# Fitting an antibody to the helices of ZapA

How can a set of antibody loops cover a surface that is greasy in one place and charged in the next? The site on cell division protein ZapA, from an Acidobacteriota bacterium, posed that problem. Helical I57, L58 and L61 offered hydrocarbon, a loop at A47–T49 offered backbone, and D65, E66, K69, R73 and E76 presented mixed charges.

Target sequence: MDNHSHAVNVKIYNHSYSIRANDGNAERAQRLADLVDQRMREIAVGALTSDTLKIAILAALHIADELDKANSRYDELNQQIASKSSELAEMLDQAIKTAK

Starting antibody Fv: VH: QVQLVQSGAEVKKPGSSVKVSCKASGYTFSSYFIHWVRQAPGQGLEWMGWILPLLDVPQYNEKFKGRVTITADKSTSTAYMELSSLRSEDTAVYYCARGFTTFDYWGQGTTVTVSS VL: DIQMTQSPSSLSASVGDRVTITCKASQNIKGNLAWYQQKPGKAPKSLISSASILQSGVPSRFSGSGSGTDFTLTISSLQPEDFATYFCQQYRKYPLTFGQGTKVEIK

Computed backbone of the complex, before any changes:
């Protein structure tokens, strides 16, 4: 139980920010900041701009695309689990019938 | 209907430049990435870079070492790829394609032949 | 750069055959893999994204699997319109890179 918030100092694309973590987990806040920083630096390689706002927007779009694709994969896995569960139920039903 | 229509085939001499156009229709041009991908005869596909027209920011595969320039004209819904200092190994079909990191719509391709 | 290696480079098959094409990434790309079909003189067509998600209009005989570095495209019962070259593409990191292709020919 975390009963106080912490100011977490994160560095994103050469700038420092103080962020308060609602869950109090400074390590999680740092990991999320590192993810954003990494995506911005990856976009900046080969990009012909020094406009940090544009780089941040492009990074955000790529993070959003990754999230959308992860959600689609999650939905696909849920369908596979449901199908496999039905298959197992049928196999168990058959095994029960033949074991009498 | 999403369409990407490219300019016609080009024959170029080594050392010159080529500029290929890609006219988009059927969607909000400024809001989607346009990529350029080339394919040498009998070979695989090679990503050259992209532009997001809304931000007017291109990104390039460093392999092309500043030889490629990708631009977009929002008023005509047209993207362009210019490749300079052409060499014989630049002979390829050049495609424009729409998508973030995968490509859902492709142009018909533009054949660029570099020969003496 | 992440290199994508397909195998085989070509294969011959008959209508109705089960065809399996593999794609190996030089680094972990998680599930960030797409498959394309290309017929001679035509632009590539998207088949699969996220390693296993069929694109709209793609027949169910196509399936994809894999995660990490090893991926497979399977055509369960080859049809005449499936004779083409197939490419994998990673989108985990820039530059985006493709496999060199697998040509599927009539036996």
């Amino acid at each position: 139980m975390d009963n106080h918030s912490h100011a977490v100092n994160v560095k994103i694309y050469n700038h420092s920010y103080s962020i308060r973590a609602n869950d109090g987990n400074a390590e999680r806040a740092q990991r999320l900041a590192d993810l954003v920083d990494q995506r911005m630096r990856e976009i900046a390689v080969g990009a012909l701009t020094s406009d940090t706002l544009k780089i941040a927007i492009l990074a955000a779009l790529h993070i959003a695309d990754e999230l959308d694709k992860a959600n689609s994969r999650y939905d696909e896995l849920n369908q596979q689990i449901a199908s496999k569960s039905s298959e197992l139920a049928e196999m168990l039903d058959q095994a029960i019938k033949t074991a009498k | 209907q999403v369409q990407l229509v490219q300019s016609g085939a080009e024959v170029k001499k080594p050392g010159s430049s080529v500029k290929v156009s890609c006219k988009a229709s059927g969607y909000t041009f400024s809001s989607y990435f346009i990529h350029w991908v080339r394919q040498a005869p009998g070979q695989g596909l090679e990503w050259m870079g992209w532009i997001l027209p809304l931000l007017d920011v291109p990104q390039y595969n460093e392999k092309f070492k500043g030889r490629v320039t990708i631009t977009a004209d929002k008023s005509t819904s047209t993207a362009y790829m210019e490749l300079s200092s052409l060499r014989s190994e630049d002979t390829a079909v050049y495609y424009c394609a729409r998508g973030f990191t995968t490509f859902d719509y492709w142009g018909q391709g533009t054949t660029v032949t570099v020969s003496s | 750069d992440i290199q994508m290696t397909q195998s085989p480079s070509s294969l011959s098959a008959s209508v109705g055959d089960r065809v399996t094409i593999t794609c190996k990434a030089s680094q972990n790309i998680k599930g960030n893999l797409a498959w394309y079909q290309q017929k001679p003189g035509k632009a590539p067509k998207s088949l699969i994204s996220s390693a296993s998600i069929l694109q709209s209009g793609v027949p169910s005989r196509f399936s994809g699997s894999g995660s990490g570095t090893d991926f497979t495209l399977t055509i369960s019962s080859l049809q005449p319109e499936d004779f083409a070259t197939y490419f994998c593409q990673q989108y985990r990191k820039y530059p985006l890179t493709f496999g060199q292709g697998t040509k599927v020919e009539i036996k």

Numbering runs sequentially along each chain. Antibody residues are labelled heavy or light, and unlabelled ones belong to ZapA. All structures and binding changes here were computed, and none was measured.

## Step 1: heavy V57→I

Heavy V57→I lowered computed binding, so the start remained the running best. The CDR-H2 valine had nestled against T49, K54 and L58. The variant could not be placed reliably, leaving only a suspicion that the extra carbon crowded this spot.

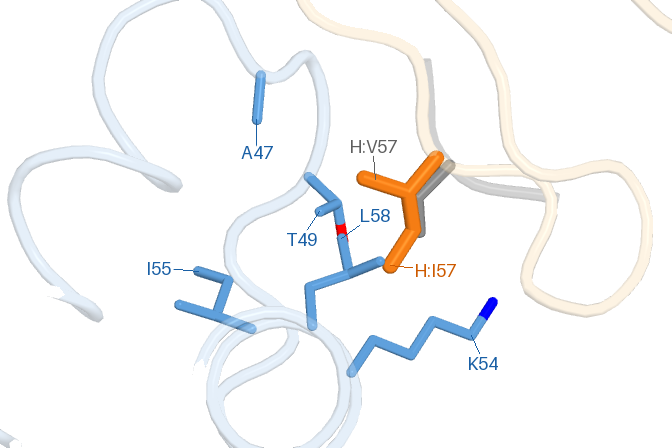
Heavy V57→I near T49, K54 and L58, with the old side chain gray, the new one orange and target residues blue. Here and below, any dashes link polar atoms that lie close in one sampled model; the text counts only contacts that most of the models share.

## Step 2: heavy L55→Y

With heavy L55→Y, computed binding fell sharply, and the substitution was dropped. Leucine had rested on K54, I57 and L58, its backbone hydrogen-bonded to K54. Tyrosine's position was uncertain, but a rigid ring may suit this patch less well.

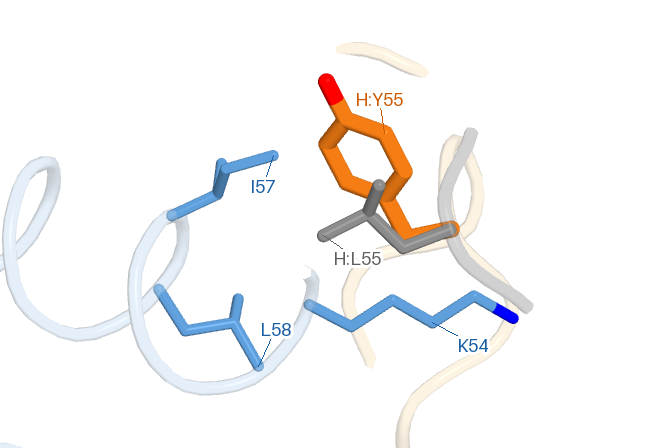
Heavy L55→Y beside K54, I57 and L58.

## Step 3: heavy V57→K

Heavy V57→K sent computed binding far down and was discarded. No dependable structure emerged. Plausibly, a long, positive side chain made a poor replacement for compact valine between hydrophobic L58 and positive K54.

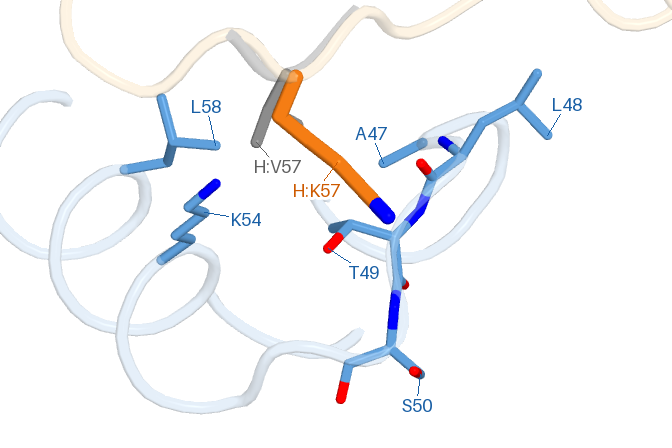
Heavy V57→K, overlaid on the earlier design's pose, near T49, K54 and L58.

## Step 4: heavy W50→L / light I53→Y

Computed binding went down with heavy W50→L / light I53→Y, and neither was kept. The tryptophan had covered L58, and the isoleucine had leaned on E76. With the new arrangement unresolved, the cost could not be assigned to either.

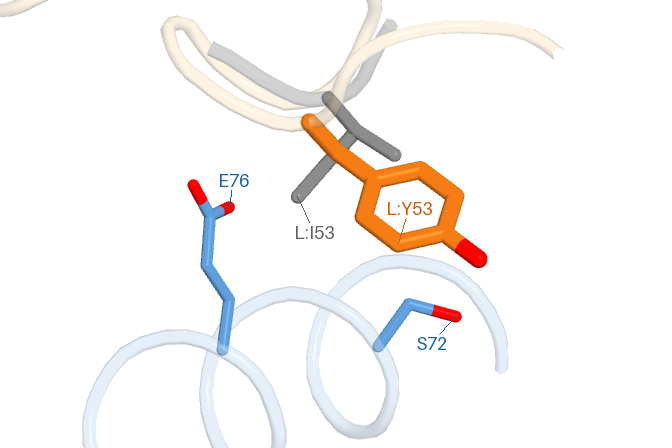
Light I53→Y near S72 and E76.

## Step 5: heavy L55→V / light S52→R

Heavy L55→V / light S52→R brought a large drop in computed binding and was rejected. Valine may have fallen short of I57 and L58, while arginine replaced a serine that had only grazed R73 and E76. The model was too uncertain to confirm any explanation.

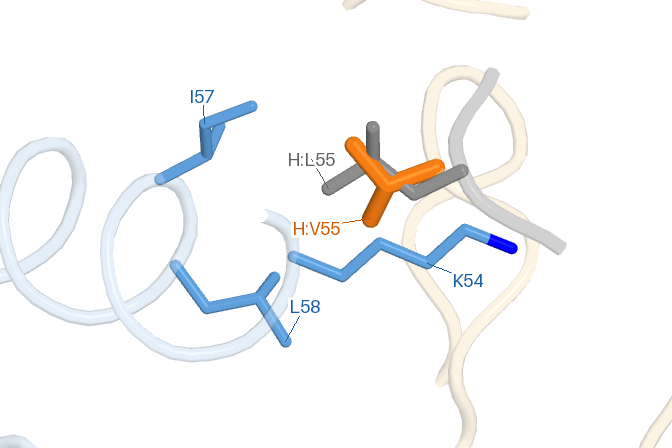
Heavy L55→V beside K54, I57 and L58.

## Step 6: heavy P58→F / light Y91→N

After heavy P58→F / light Y91→N, computed binding declined, leaving the start in place. Proline had lain against L48, sharing a backbone hydrogen bond with it, and tyrosine had contacted K69. Losing proline's rigidity or tyrosine's ring could have mattered, though no trustworthy pose was available.

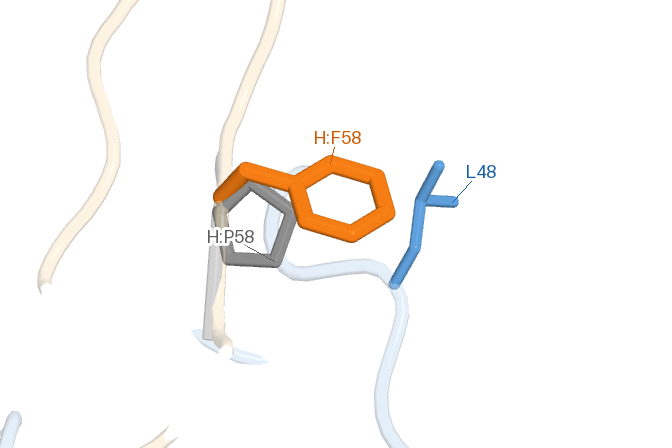
Heavy P58→F next to L48.

## Step 7: heavy L52→Y

Heavy L52→Y raised computed binding and became the running best. Leucine had reached only L58, whereas tyrosine also met L61, one helical turn along. The ring probably helped by burying more of this hydrophobic face.

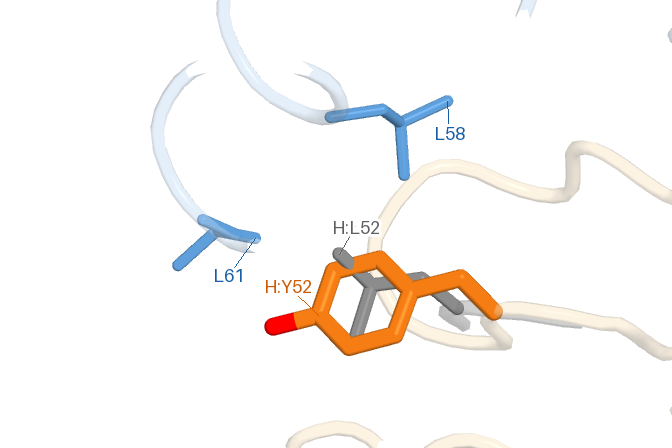
Heavy L52→Y against L58 and L61.

## Step 8: heavy Q59→L / heavy F100→M

Computed binding went up with heavy Q59→L / heavy F100→M, and both were carried forward. Leucine gave up glutamine's hydrogen bonds to the backbone of E42, I43 and V45, but kept G46 and A47 and added packing on I43. In CDR-H3, flexible methionine retained phenylalanine's contacts with L61 and D65 and also reached H62. Either could have supplied the gain.

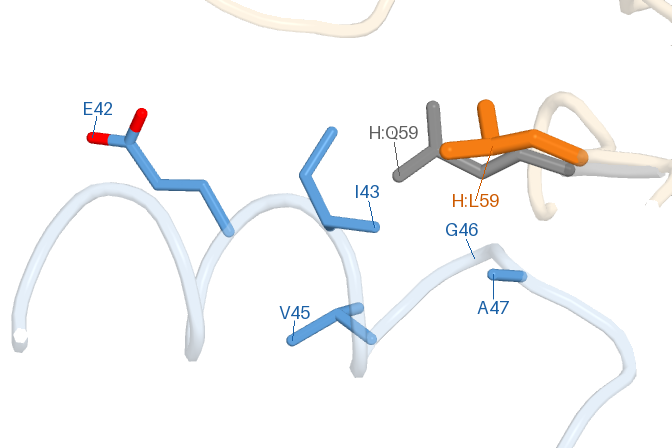
Heavy Q59→L beside E42, I43, V45, G46 and A47.

## Step 9: heavy W50→Q / heavy T102→F

Heavy W50→Q / heavy T102→F cut computed binding steeply, so neither stayed. A polar amide replaced the broad ring on L58, and a bulky ring replaced a threonine that had just brushed K69. Uncovering L58 was a possible cause, but the variant's placement was unreliable.

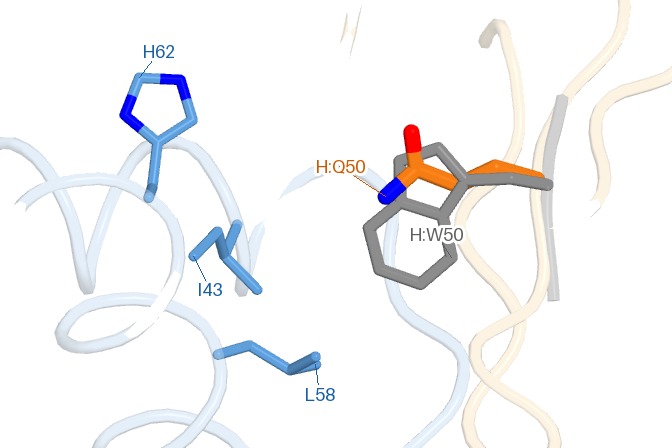
Heavy W50→Q near I43, L58 and H62.

## Step 10: heavy L59→A / light S52→T

Computed binding held about level with heavy L59→A / light S52→T, and the running best stood. Of leucine's partners, alanine kept only A47. Light S52 had by now formed a hydrogen bond to E76, which threonine lost, and light S50's backbone bond to R73 also disappeared. These contacts seemed dispensable, unless something unseen compensated.

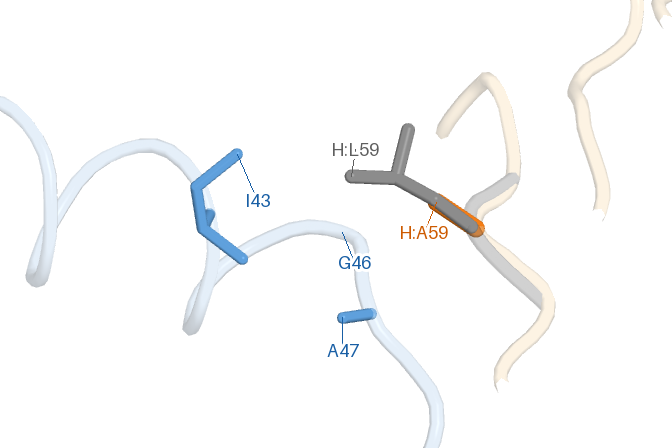
Heavy L59→A near I43, G46 and A47.

## Step 11: light S52→F / light Y91→D

Light S52→F / light Y91→D pushed computed binding up, giving a new running best. Phenylalanine traded the hydrogen bond to E76 for packing along R73 and E76, whose charged tips sit on hydrocarbon stems. Aspartate replaced tyrosine's packing on K69 with a salt bridge, though it lay near like-charged E66. Light N32 gained a hydrogen bond to E66, while light S50 lost its backbone bond to R73. The ring and the charge could not be credited separately.

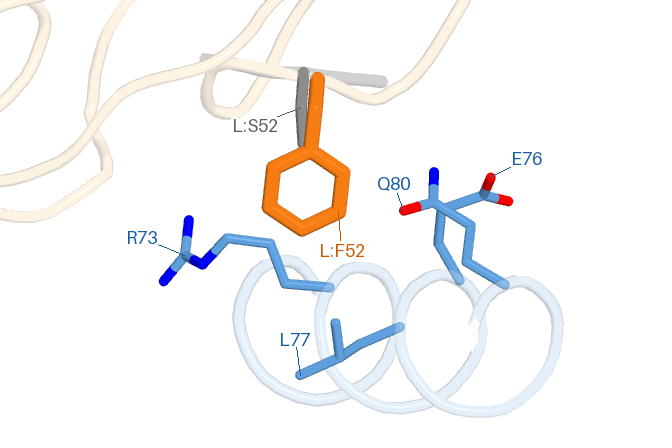
Light S52→F near R73, E76, L77 and Q80.

## Step 12: heavy L55→R / light G31→S

A large fall in computed binding followed heavy L55→R / light G31→S, which was set aside. Arginine only skimmed K54 and I57, losing leucine's packing and backbone hydrogen bond. Serine sat more closely on R73 than glycine had. The lost hydrophobic fit looked the likelier cause, echoing the earlier replacements of heavy L55.

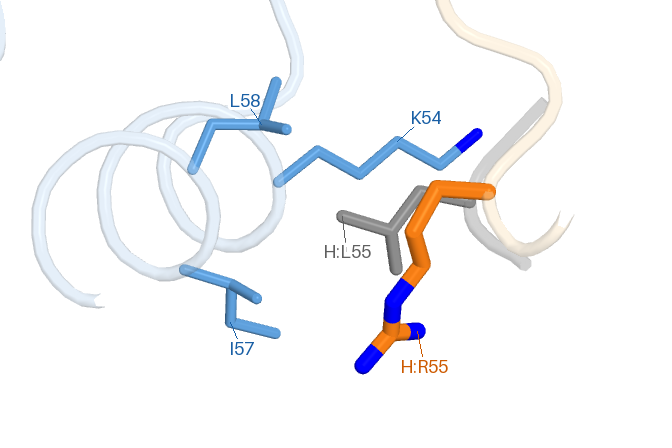
Heavy L55→R beside K54, I57 and L58.

## Step 13: heavy Y52→P / heavy L59→T

Heavy Y52→P / heavy L59→T drove computed binding far down and was not retained. Proline kept L58 but lost L61, and threonine lost I43. Heavy F33 also left L58 and H62, and heavy P58 stopped packing on L48, although heavy W50 picked up H62. Since alanine at heavy 59 had seemed tolerable, suspicion fell mainly on proline distorting the loop.

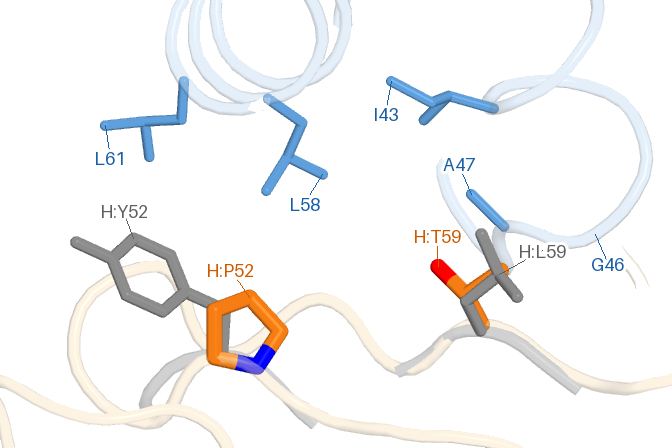
Heavy Y52→P / heavy L59→T with I43, G46, A47, L58 and L61.

## Step 14: light S50→R / light D91→T

Light S50→R / light D91→T reduced computed binding, and the running best was unchanged. Serine had touched R73, whereas arginine lay on K69, and threonine found no lasting partner. Light N32's bond to E66 and light I53's contact with E76 also went. Presumably K69 was better served by a nearby negative charge than a positive one.

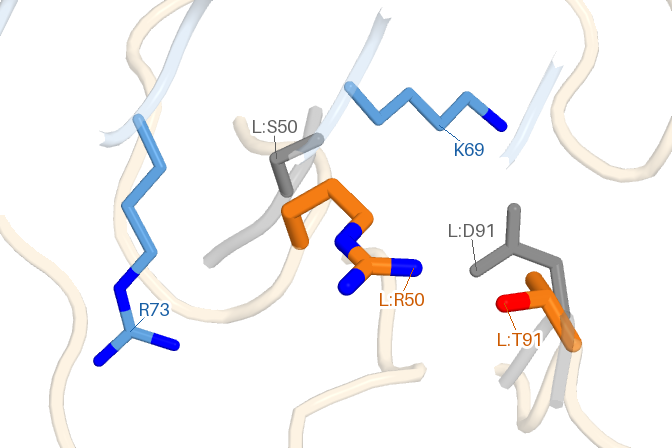
Light S50→R / light D91→T near K69 and R73.

## Step 15: heavy L55→Y / heavy L59→Q

Computed binding dropped with heavy L55→Y / heavy L59→Q, so both were abandoned. Glutamine regained its hydrogen bonds to the target backbone but lost packing on I43. Tyrosine lay across K54, I57 and L58 without leucine's backbone bond, while heavy W50 lost L58 and heavy V57 lost K54. The ring may have displaced its neighbours, consistent with step 2.

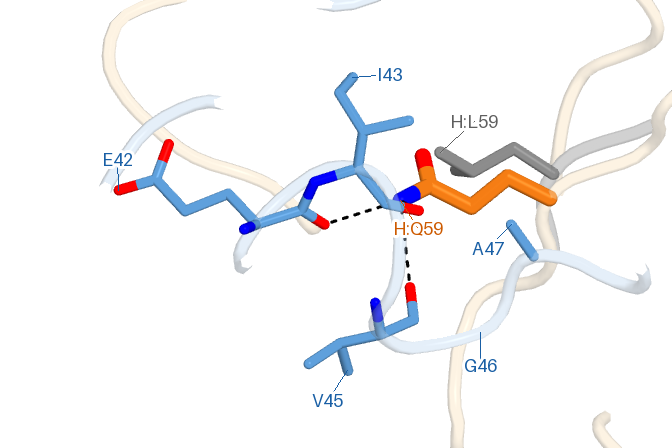
Heavy L59→Q beside E42, I43, V45, G46 and A47.

## Step 16: heavy F33→T

Heavy F33→T took computed binding down and was left out. The CDR-H1 phenylalanine had spanned L58 and H62, but threonine made no persistent contact, and heavy M100 lost H62 too. The ring apparently both covered the helix and supported a neighbour.

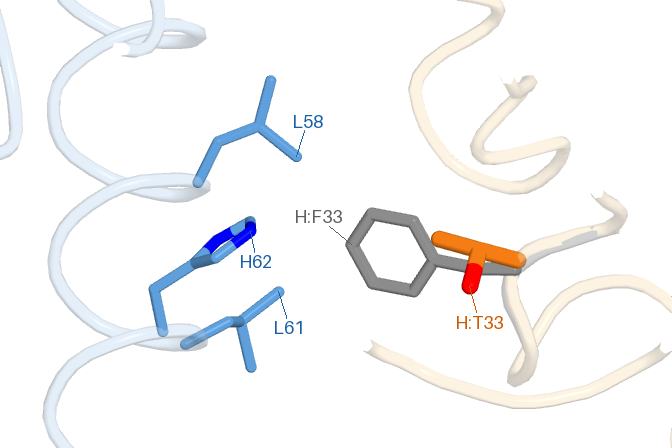
Heavy F33→T near L58, L61 and H62.

## What this target wants

The overall best came from step 11 and carried heavy L52→Y / Q59→L / F100→M and light S52→F / Y91→D. Its computed binding was far above the start's, with moderate confidence in the modelled interface.

Final antibody Fv: VH: QVQLVQSGAEVKKPGSSVKVSCKASGYTFSSYFIHWVRQAPGQGLEWMGWIYPLLDVPLYNEKFKGRVTITADKSTSTAYMELSSLRSEDTAVYYCARGMTTFDYWGQGTTVTVSS VL: DIQMTQSPSSLSASVGDRVTITCKASQNIKGNLAWYQQKPGKAPKSLISSAFILQSGVPSRFSGSGSGTDFTLTISSLQPEDFATYFCQQDRKYPLTFGQGTKVEIK

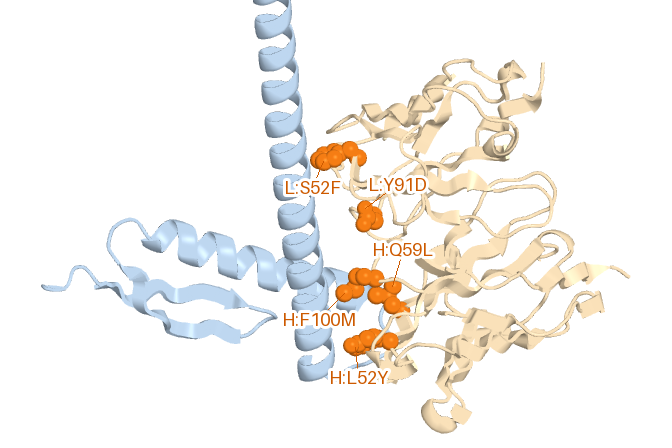
The final complex, with ZapA pale blue, the antibody pale orange and side chains that differ from the start as orange spheres.

The predictions favored hydrophobic cover centred on L58: rings at heavy 33 and 52, leucine at heavy 55, compact valine at heavy 57 and probably tryptophan at heavy 50. Heavy M100 extended that cover over L61 and H62. Heavy P58 and Y60 held the backbone at L48 and G46, while heavy 59 seemed to accept leucine or alanine.

On the charged stretch, they favored aspartate at light 91 facing K69 together with phenylalanine at light 52 along R73 and E76, a benefit established only for the pair.

They argued against enlarging heavy 57, shrinking heavy 33 or replacing heavy L55. Less certainly, they also disfavored proline at heavy 52 and positive side chains next to K54 or K69.